Interviewer: An arginine on the target's strands lies against an arginine of the binder, despite their like charges. The target is a MoaF-related domain-containing protein from Sinorhizobium psoraleae, and the binder is a nanobody.

Target: MTANNVQAIREGSILSYEWTEGGFTGNVYEVTLLPKGKLTWRGLEGSESGQSAIEDQVTVREVAPGVTQVAWLESVGYTVNLIIVPGEGRVFGLVTNGTEFYPHAGKLREVR

Starting nanobody: EVQLVESGGGLVQAGGSLRLSCVASGITISNDVLAWYRQPPGNERDWVATIAREELFYADSVKGRFTVSRDNAKNTLYLQMNSLEPEDTATYYCWDRDNGIWGQGTLVTVSS

This is the structural model for those sequences.
Amino acid sequence: MTANNVQAIREGSILSYEWTEGGFTGNVYEVTLLPKGKLTWRGLEGSESGQSAIEDQVTVREVAPGVTQVAWLESVGYTVNLIIVPGEGRVFGLVTNGTEFYPHAGKLREVR
Amino acid sequence: EVQLVESGGGLVQAGGSLRLSCVASGITISNDVLAWYRQPPGNERDWVATIAREELFYADSVKGRFTVSRDNAKNTLYLQMNSLEPEDTATYYCWDRDNGIWGQGTLVTVSS
């Protein structure tokens, strides 16, 4: 159903995506956006399956029509920066801390 | 069997109130991220409210009129809806993020 999910990404949206390129290929995540700079996420498949957190330092910005940045700082010190393109069914990511650098690309499975 | 079952929907006049219930069976929801979503006739599903740990979140359209709560002893999520408007007409669904399940929905119709 990704062809029908060209929705605005906003508070309350539930996103699921799978990395298909990068060191964590095969990992699948679910993210729920909330007001006041917050989100929740959990791992659905792969090496982080069953892990979850609520994150408090979240930025969501439509950087171009149909292209949304979702970025957050995790309490454990990683920065996550996602670029989400629902019209193409794609997501790109950078996960980093001061010494680690993990670029990823993948599929956007669902936005609702 | 694991399921969520919504109830409490019905026909109500504008300005009225309803209380929706979402009873969980086969799982315990006491520490889960829980939410209400609604789908107006002919439209996409919209976020209504979320309870995440001890924090409550509301869509702007319902803030001040709706209250989400949980009764852990009854394993039940509630939505108290006051000052209902015709625009609140929708099928209301509960969602348990941690178990990845949706209820089947309960219809609320607000007449003018």

Designer: All structures and outcomes here are computed, with none tested experimentally. Numbering is sequential along each chain. Edited residues are the binder's, and the partners they touch are the target's. Each trial is compared with the parent sequence, the best design so far.

Interviewer: Phe57 rests on Leu34, Pro35 and Lys38, while Arg97 hydrogen-bonds to Thr40 and, through backbone, Arg42. How is binding affected by Phe57 to Ile with Arg97 to Tyr?

Designer: Negatively, by prediction. No reliable binding arrangement emerges, so neither edit can be singled out.

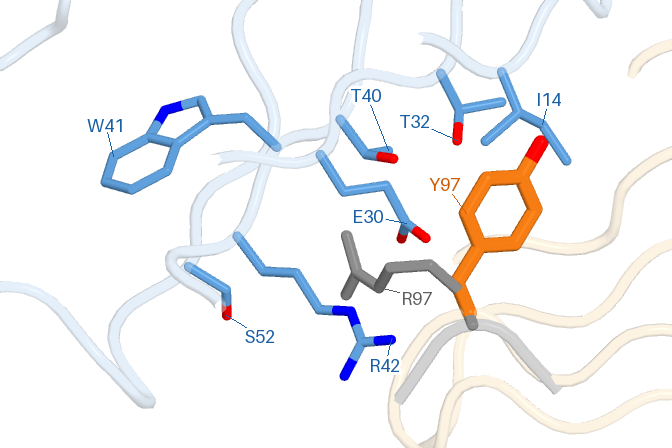
Arg97 to Tyr, overlaid on the parent's pose, with the old side chain gray, the new orange, and target residues including Thr40 and Arg42 blue. These views use one predicted model apiece and draw its polar contacts as dashes; the text goes by what most predictions agree on, which may be fewer bonds.

Interviewer: Arg53 leans on Ile54. Is Arg53 to Leu, with Phe57 to Arg over Leu34 and Pro35, predicted to bind better?

Designer: No, far worse, with no dependable pose. A charge probably suits that nonpolar patch poorly.

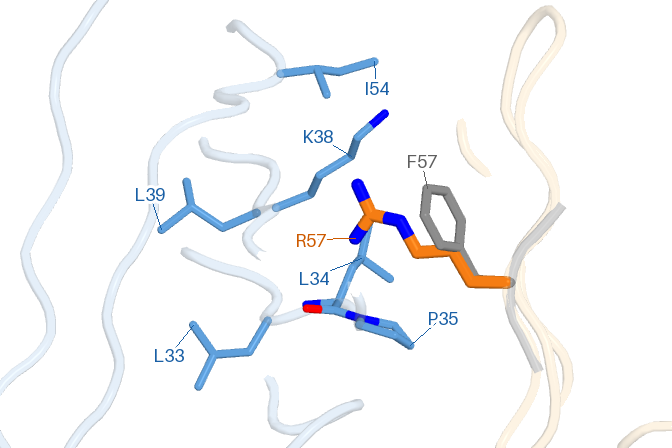
Phe57 to Arg, overlaid on the parent's pose, near target Leu34, Pro35 and Lys38.

Interviewer: Val33 grazes Thr40, and Trp95 covers Ile14 and Glu30. How would you classify Val33 to Gln with Trp95 to His?

Designer: As affinity-enhancing in the model, so both carry forward. Gln33 hydrogen-bonds to Thr32 and Thr40, which may outweigh His95 only brushing Ile14.

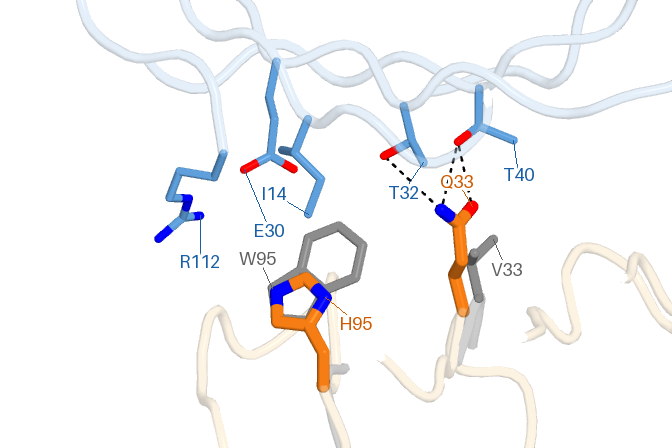
Val33 to Gln and Trp95 to His, near target Ile14, Thr32 and Thr40.

Interviewer: At those same contacts, does Gln33 to Ile with His95 to Trp damage the interface?

Designer: No, binding is predicted to benefit, and this becomes the parent sequence. Ile33 lies against Thr40 and Ile54, Trp95 regains its contacts, and binder Arg97 adds a hydrogen bond to Ser52. Only Ile33 now differs from the start, so it earns the net gain, probably by reaching farther than valine.

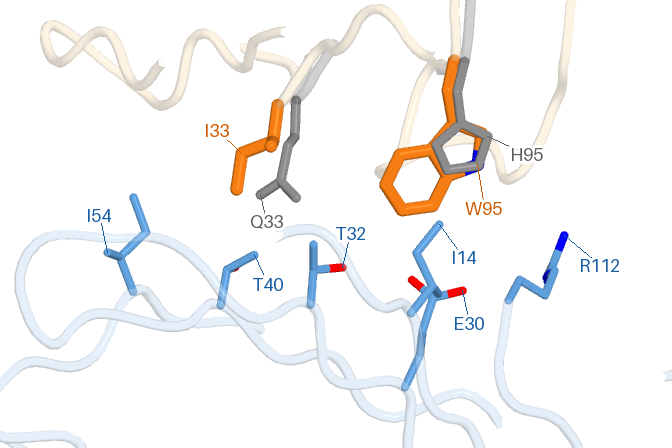
Gln33 to Ile and His95 to Trp, near target Ile14, Thr40 and Ile54.

Interviewer: Thr50 touches Leu34, and Glu55 forms a salt bridge with Lys38. Would Thr50 to Val with Glu55 to Val bind better or worse?

Designer: Far worse, by prediction, and its placement is uncertain. Losing the charge pair may contribute.

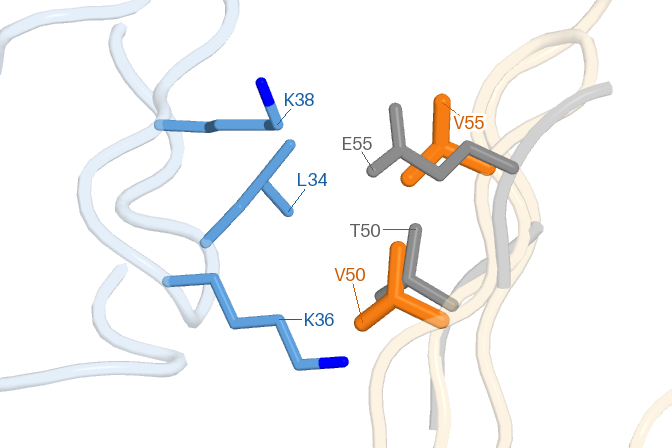
Thr50 to Val and Glu55 to Val, near target Leu34, Lys36 and Lys38.

Interviewer: Arg97 bonds to Thr40, Ser52 and Arg42, and Gly100 skims Arg42. Does Arg97 to Gln with Gly100 to Trp sacrifice binding strength?

Designer: Yes, predicted strength falls sharply, without a settled pose. Shortening one side chain may break hydrogen bonds, while enlarging the other may crowd the loop.

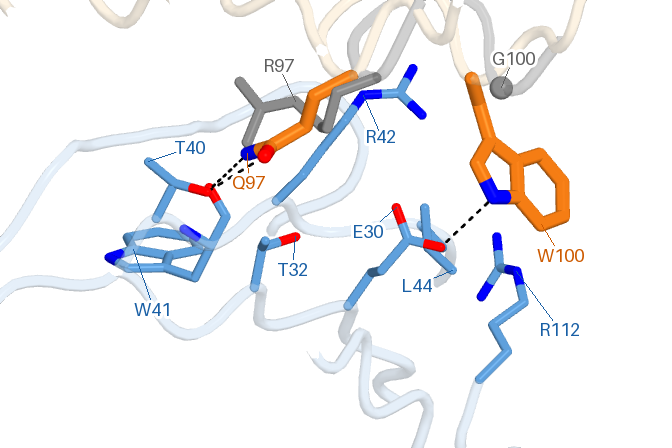
Arg97 to Gln and Gly100 to Trp, near target Glu30, Thr40 and Arg42.

Interviewer: Asn31 has no steady partner, and Arg53 meets Ile54. How do Asn31 to Asp and Arg53 to Asp affect binding?

Designer: Very negatively in the model, which cannot place the binder reliably. Short, charged aspartate is probably a poor neighbor for Ile54.

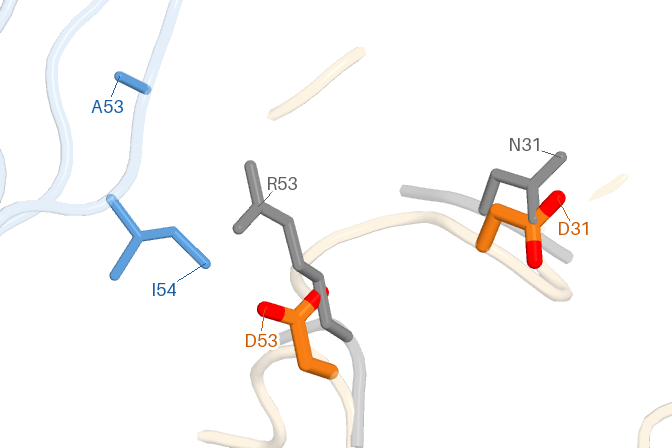
Asn31 to Asp and Arg53 to Asp, with target Ala53 and Ile54.

Interviewer: Tyr58 hardly reaches Pro35. Is Tyr58 to Phe, with Arg53 to Phe beside Ile54, predicted to be better?

Designer: No, far worse. Both rings keep the old contacts, but binder Ile33 loses Ile54. Perhaps the ring at 53 disturbs the packing there.

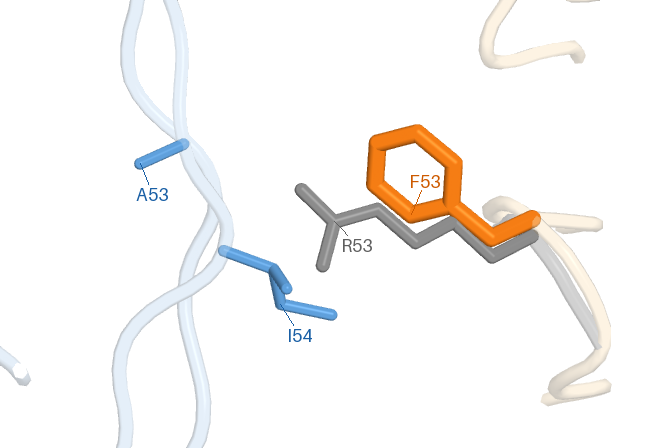
Arg53 to Phe, near target Ala53 and Ile54.

Interviewer: Ile33 spans Thr40 and Ile54, and Gly100 borders Arg42. How would you classify Ile33 to Pro with Gly100 to Leu?

Designer: As strongly affinity-reducing, by prediction, with no trustworthy pose. Adding proline or removing glycine restricts the backbone, which could distort either loop.

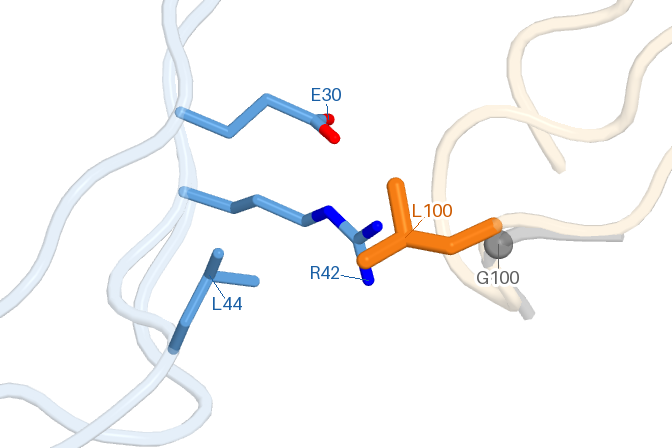
Gly100 to Leu, overlaid on the parent's pose, near target Glu30, Arg42 and Leu44.

Interviewer: Thr50 sits on Leu34, and Tyr58 grazes Pro35. Does Thr50 to Ser with Tyr58 to Arg damage the interface?

Designer: Yes, modelled binding suffers badly and the pose is unresolved. Serine lacks a methyl group that may help cover Leu34, though the arginine could also be responsible.

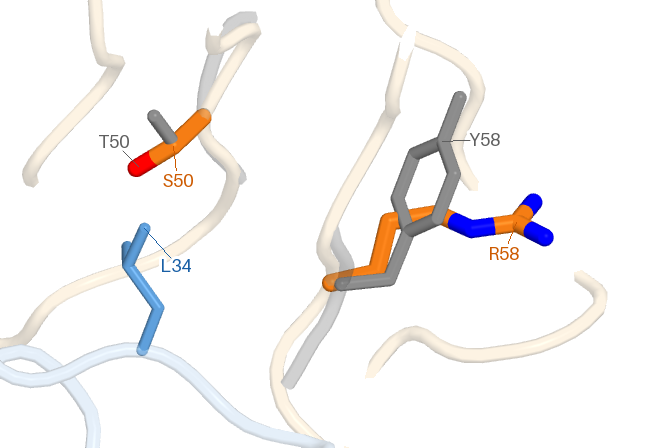
Thr50 to Ser and Tyr58 to Arg, with target Leu34.

Interviewer: Glu55 pairs with Lys38, and Asp98 has a backbone hydrogen bond with Arg42. Would Glu55 to Gln with Asp98 to Tyr bind better or worse?

Designer: Far worse, as computed, with no clear placement. Glutamine cannot keep the salt bridge, and tyrosine might reshape the loop.

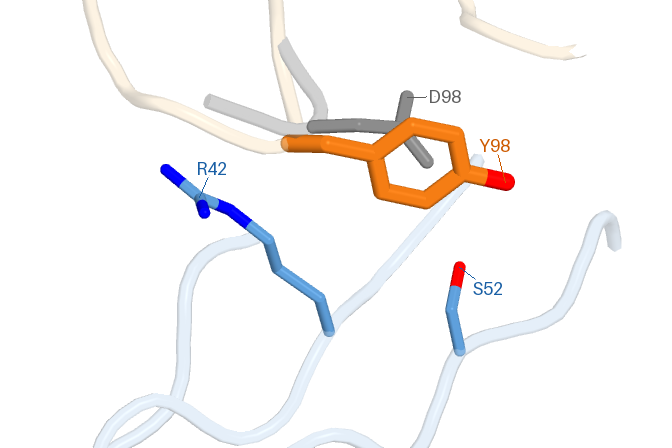
Asp98 to Tyr, overlaid on the parent's pose, near target Arg42 and Ser52.

Interviewer: Ile33 and Arg97 both touch Thr40. Does Ile33 to Val with Arg97 to Phe sacrifice strength?

Designer: Yes, a great deal of predicted strength, and the pose is doubtful. Valine undoes the earlier gain, and losing arginine's side-chain hydrogen bonds probably adds to the cost.

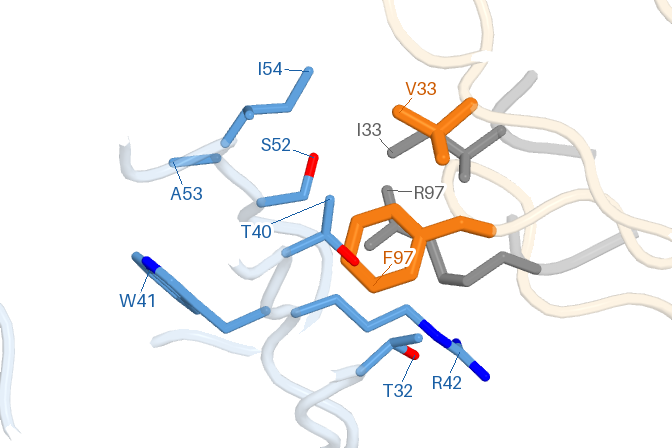
Ile33 to Val and Arg97 to Phe, near target Thr40, Arg42 and Ile54.

Interviewer: Arg53 touches Ile54, and Phe57 covers Leu34, Pro35, Lys36 and Lys38. How is binding affected by Arg53 to Glu with Phe57 to Leu?

Designer: Very negatively, by prediction, with no convincing arrangement. Leucine may cover less than the ring, and glutamate may suit Ile54 poorly.

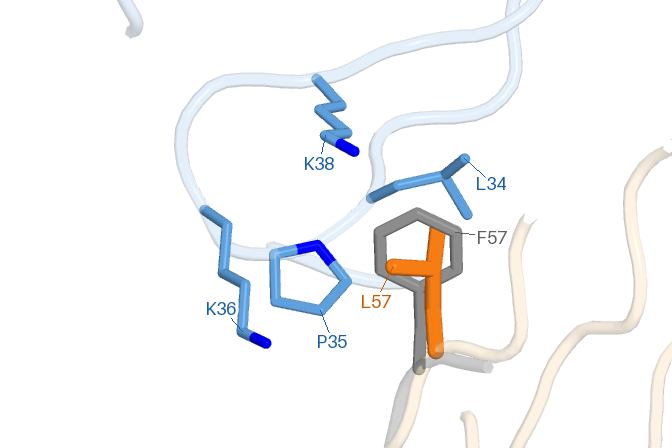
Phe57 to Leu, near target Leu34, Pro35, Lys36 and Lys38.

Interviewer: Leu56 just reaches Lys36. Is Leu56 to Ile, with Phe57 to Arg on that same patch, predicted to be better?

Designer: No, far worse, and it cannot be placed with confidence. Every variant replacing Phe57 has lost ground, suggesting the ring matters, though each carries another edit.

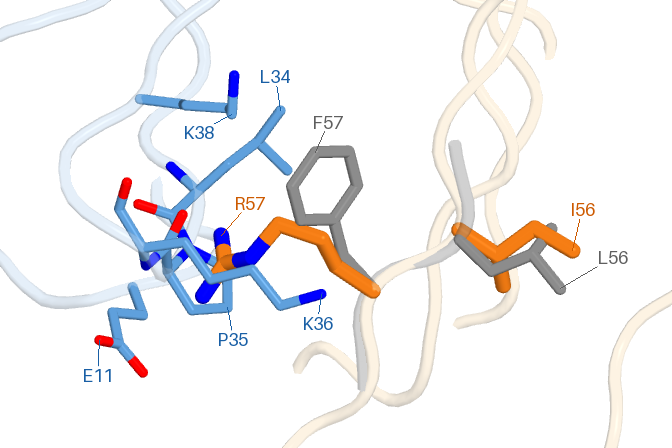
Leu56 to Ile and Phe57 to Arg, overlaid on the parent's pose, near target Leu34, Pro35 and Lys36.

Interviewer: Ala52 only brushes Ile54, while Arg53 rests on it. How would you classify Ala52 to Val with Arg53 to Pro?

Designer: As affinity-enhancing in the model, and both join the parent sequence. Val52 now presses against Ile54, which Pro53 hardly reaches. Valine seems to take over the contact while proline may steady the loop, but their shares cannot be separated.

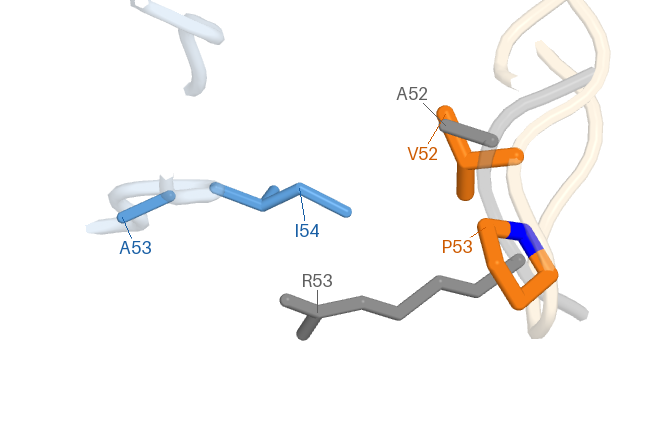
Ala52 to Val and Arg53 to Pro, near target Ala53 and Ile54.

Interviewer: Thr50 still meets Leu34, and Gly100 skims Arg42. Does Thr50 to Val with Gly100 to Asp damage the interface?

Designer: Yes, predicted binding suffers greatly. Asp100 gains a salt bridge with Arg112 but approaches the like-charged Glu30. Val50 keeps Leu34, while binder Phe57 loses it. Repulsion and lost packing may outweigh the new bridge.

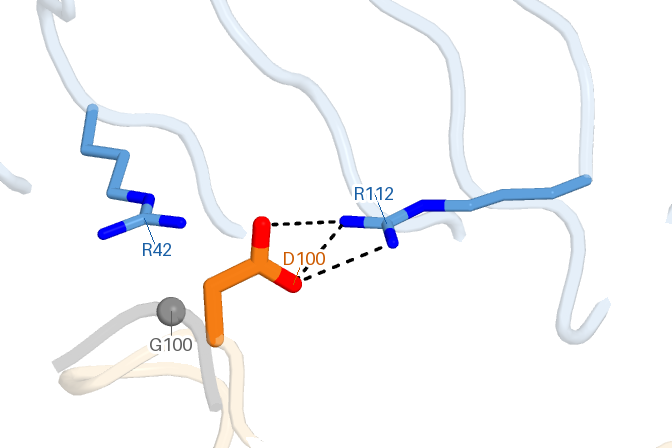
Gly100 to Asp, near target Arg42 and Arg112.

Interviewer: Asn99 and Gly100 both touch Arg42 lightly. Would Asn99 to Tyr with Gly100 to Gln bind better or worse?

Designer: Far worse, as modelled. Tyr99 still grazes Arg42 and Gln100 adds a hydrogen bond to Glu30, so the contacts don't explain the loss.

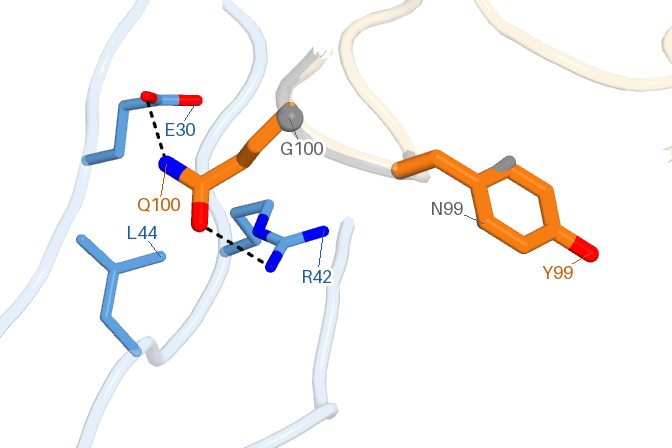
Asn99 to Tyr and Gly100 to Gln, near target Glu30, Arg42 and Leu44.

Interviewer: Pro53 brushes Ile54, and Asp98 has its backbone bond with Arg42. Does Pro53 to Ala with Asp98 to Ser sacrifice strength?

Designer: Yes, expected strength drops steeply, leaving no reliable pose. Either original residue might help hold its loop in shape.

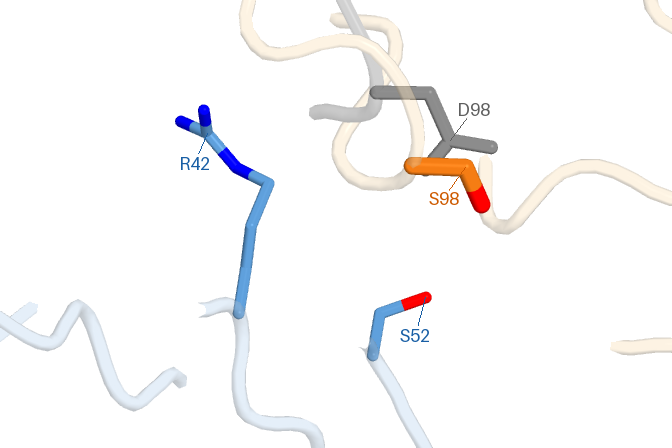
Asp98 to Ser, near target Arg42 and Ser52.

Interviewer: Which design comes out best?

Designer: The one carrying Val33 to Ile, Ala52 to Val and Arg53 to Pro. It is predicted to bind far better than the start, with moderate confidence in its interface.

Final nanobody: EVQLVESGGGLVQAGGSLRLSCVASGITISNDILAWYRQPPGNERDWVATIVPEELFYADSVKGRFTVSRDNAKNTLYLQMNSLEPEDTATYYCWDRDNGIWGQGTLVTVSS

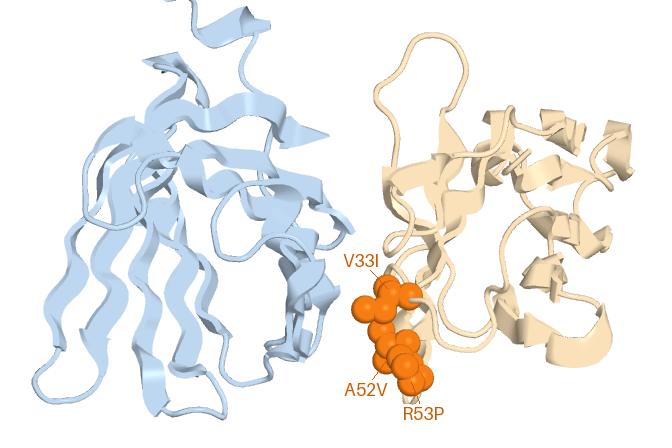
The final complex, with the target pale blue, the binder pale orange, and side chains that differ from the start as orange spheres.

Interviewer: What does this target want from a binder?

Designer: The predictions favor branched nonpolar side chains around target Ile54, namely binder Ile33 and, together with Pro53, Val52. They favor keeping Phe57's ring and Thr50 over target Leu34, acidic Glu55 between target Lys36 and Lys38, and Arg97 hydrogen-bonded to target Thr40, Trp41 and Ser52. Binder Arg97 and Asp98 also make backbone bonds with target Arg42.

Binder Tyr37, Trp95 and Trp102 cover target Ile14, and Trp47 covers target Pro35, while Glu44 and Asp46 engage target Gln7 and Arg10. Of these binder positions, only 95 is ever varied.

The predictions disfavor replacing binder Phe57, Glu55, Arg97 or Asp98, putting an acid or an aromatic ring at 53, and giving Gly100 a side chain, even one that gains a polar contact. Those edits all come in pairs, so each caution is an inference.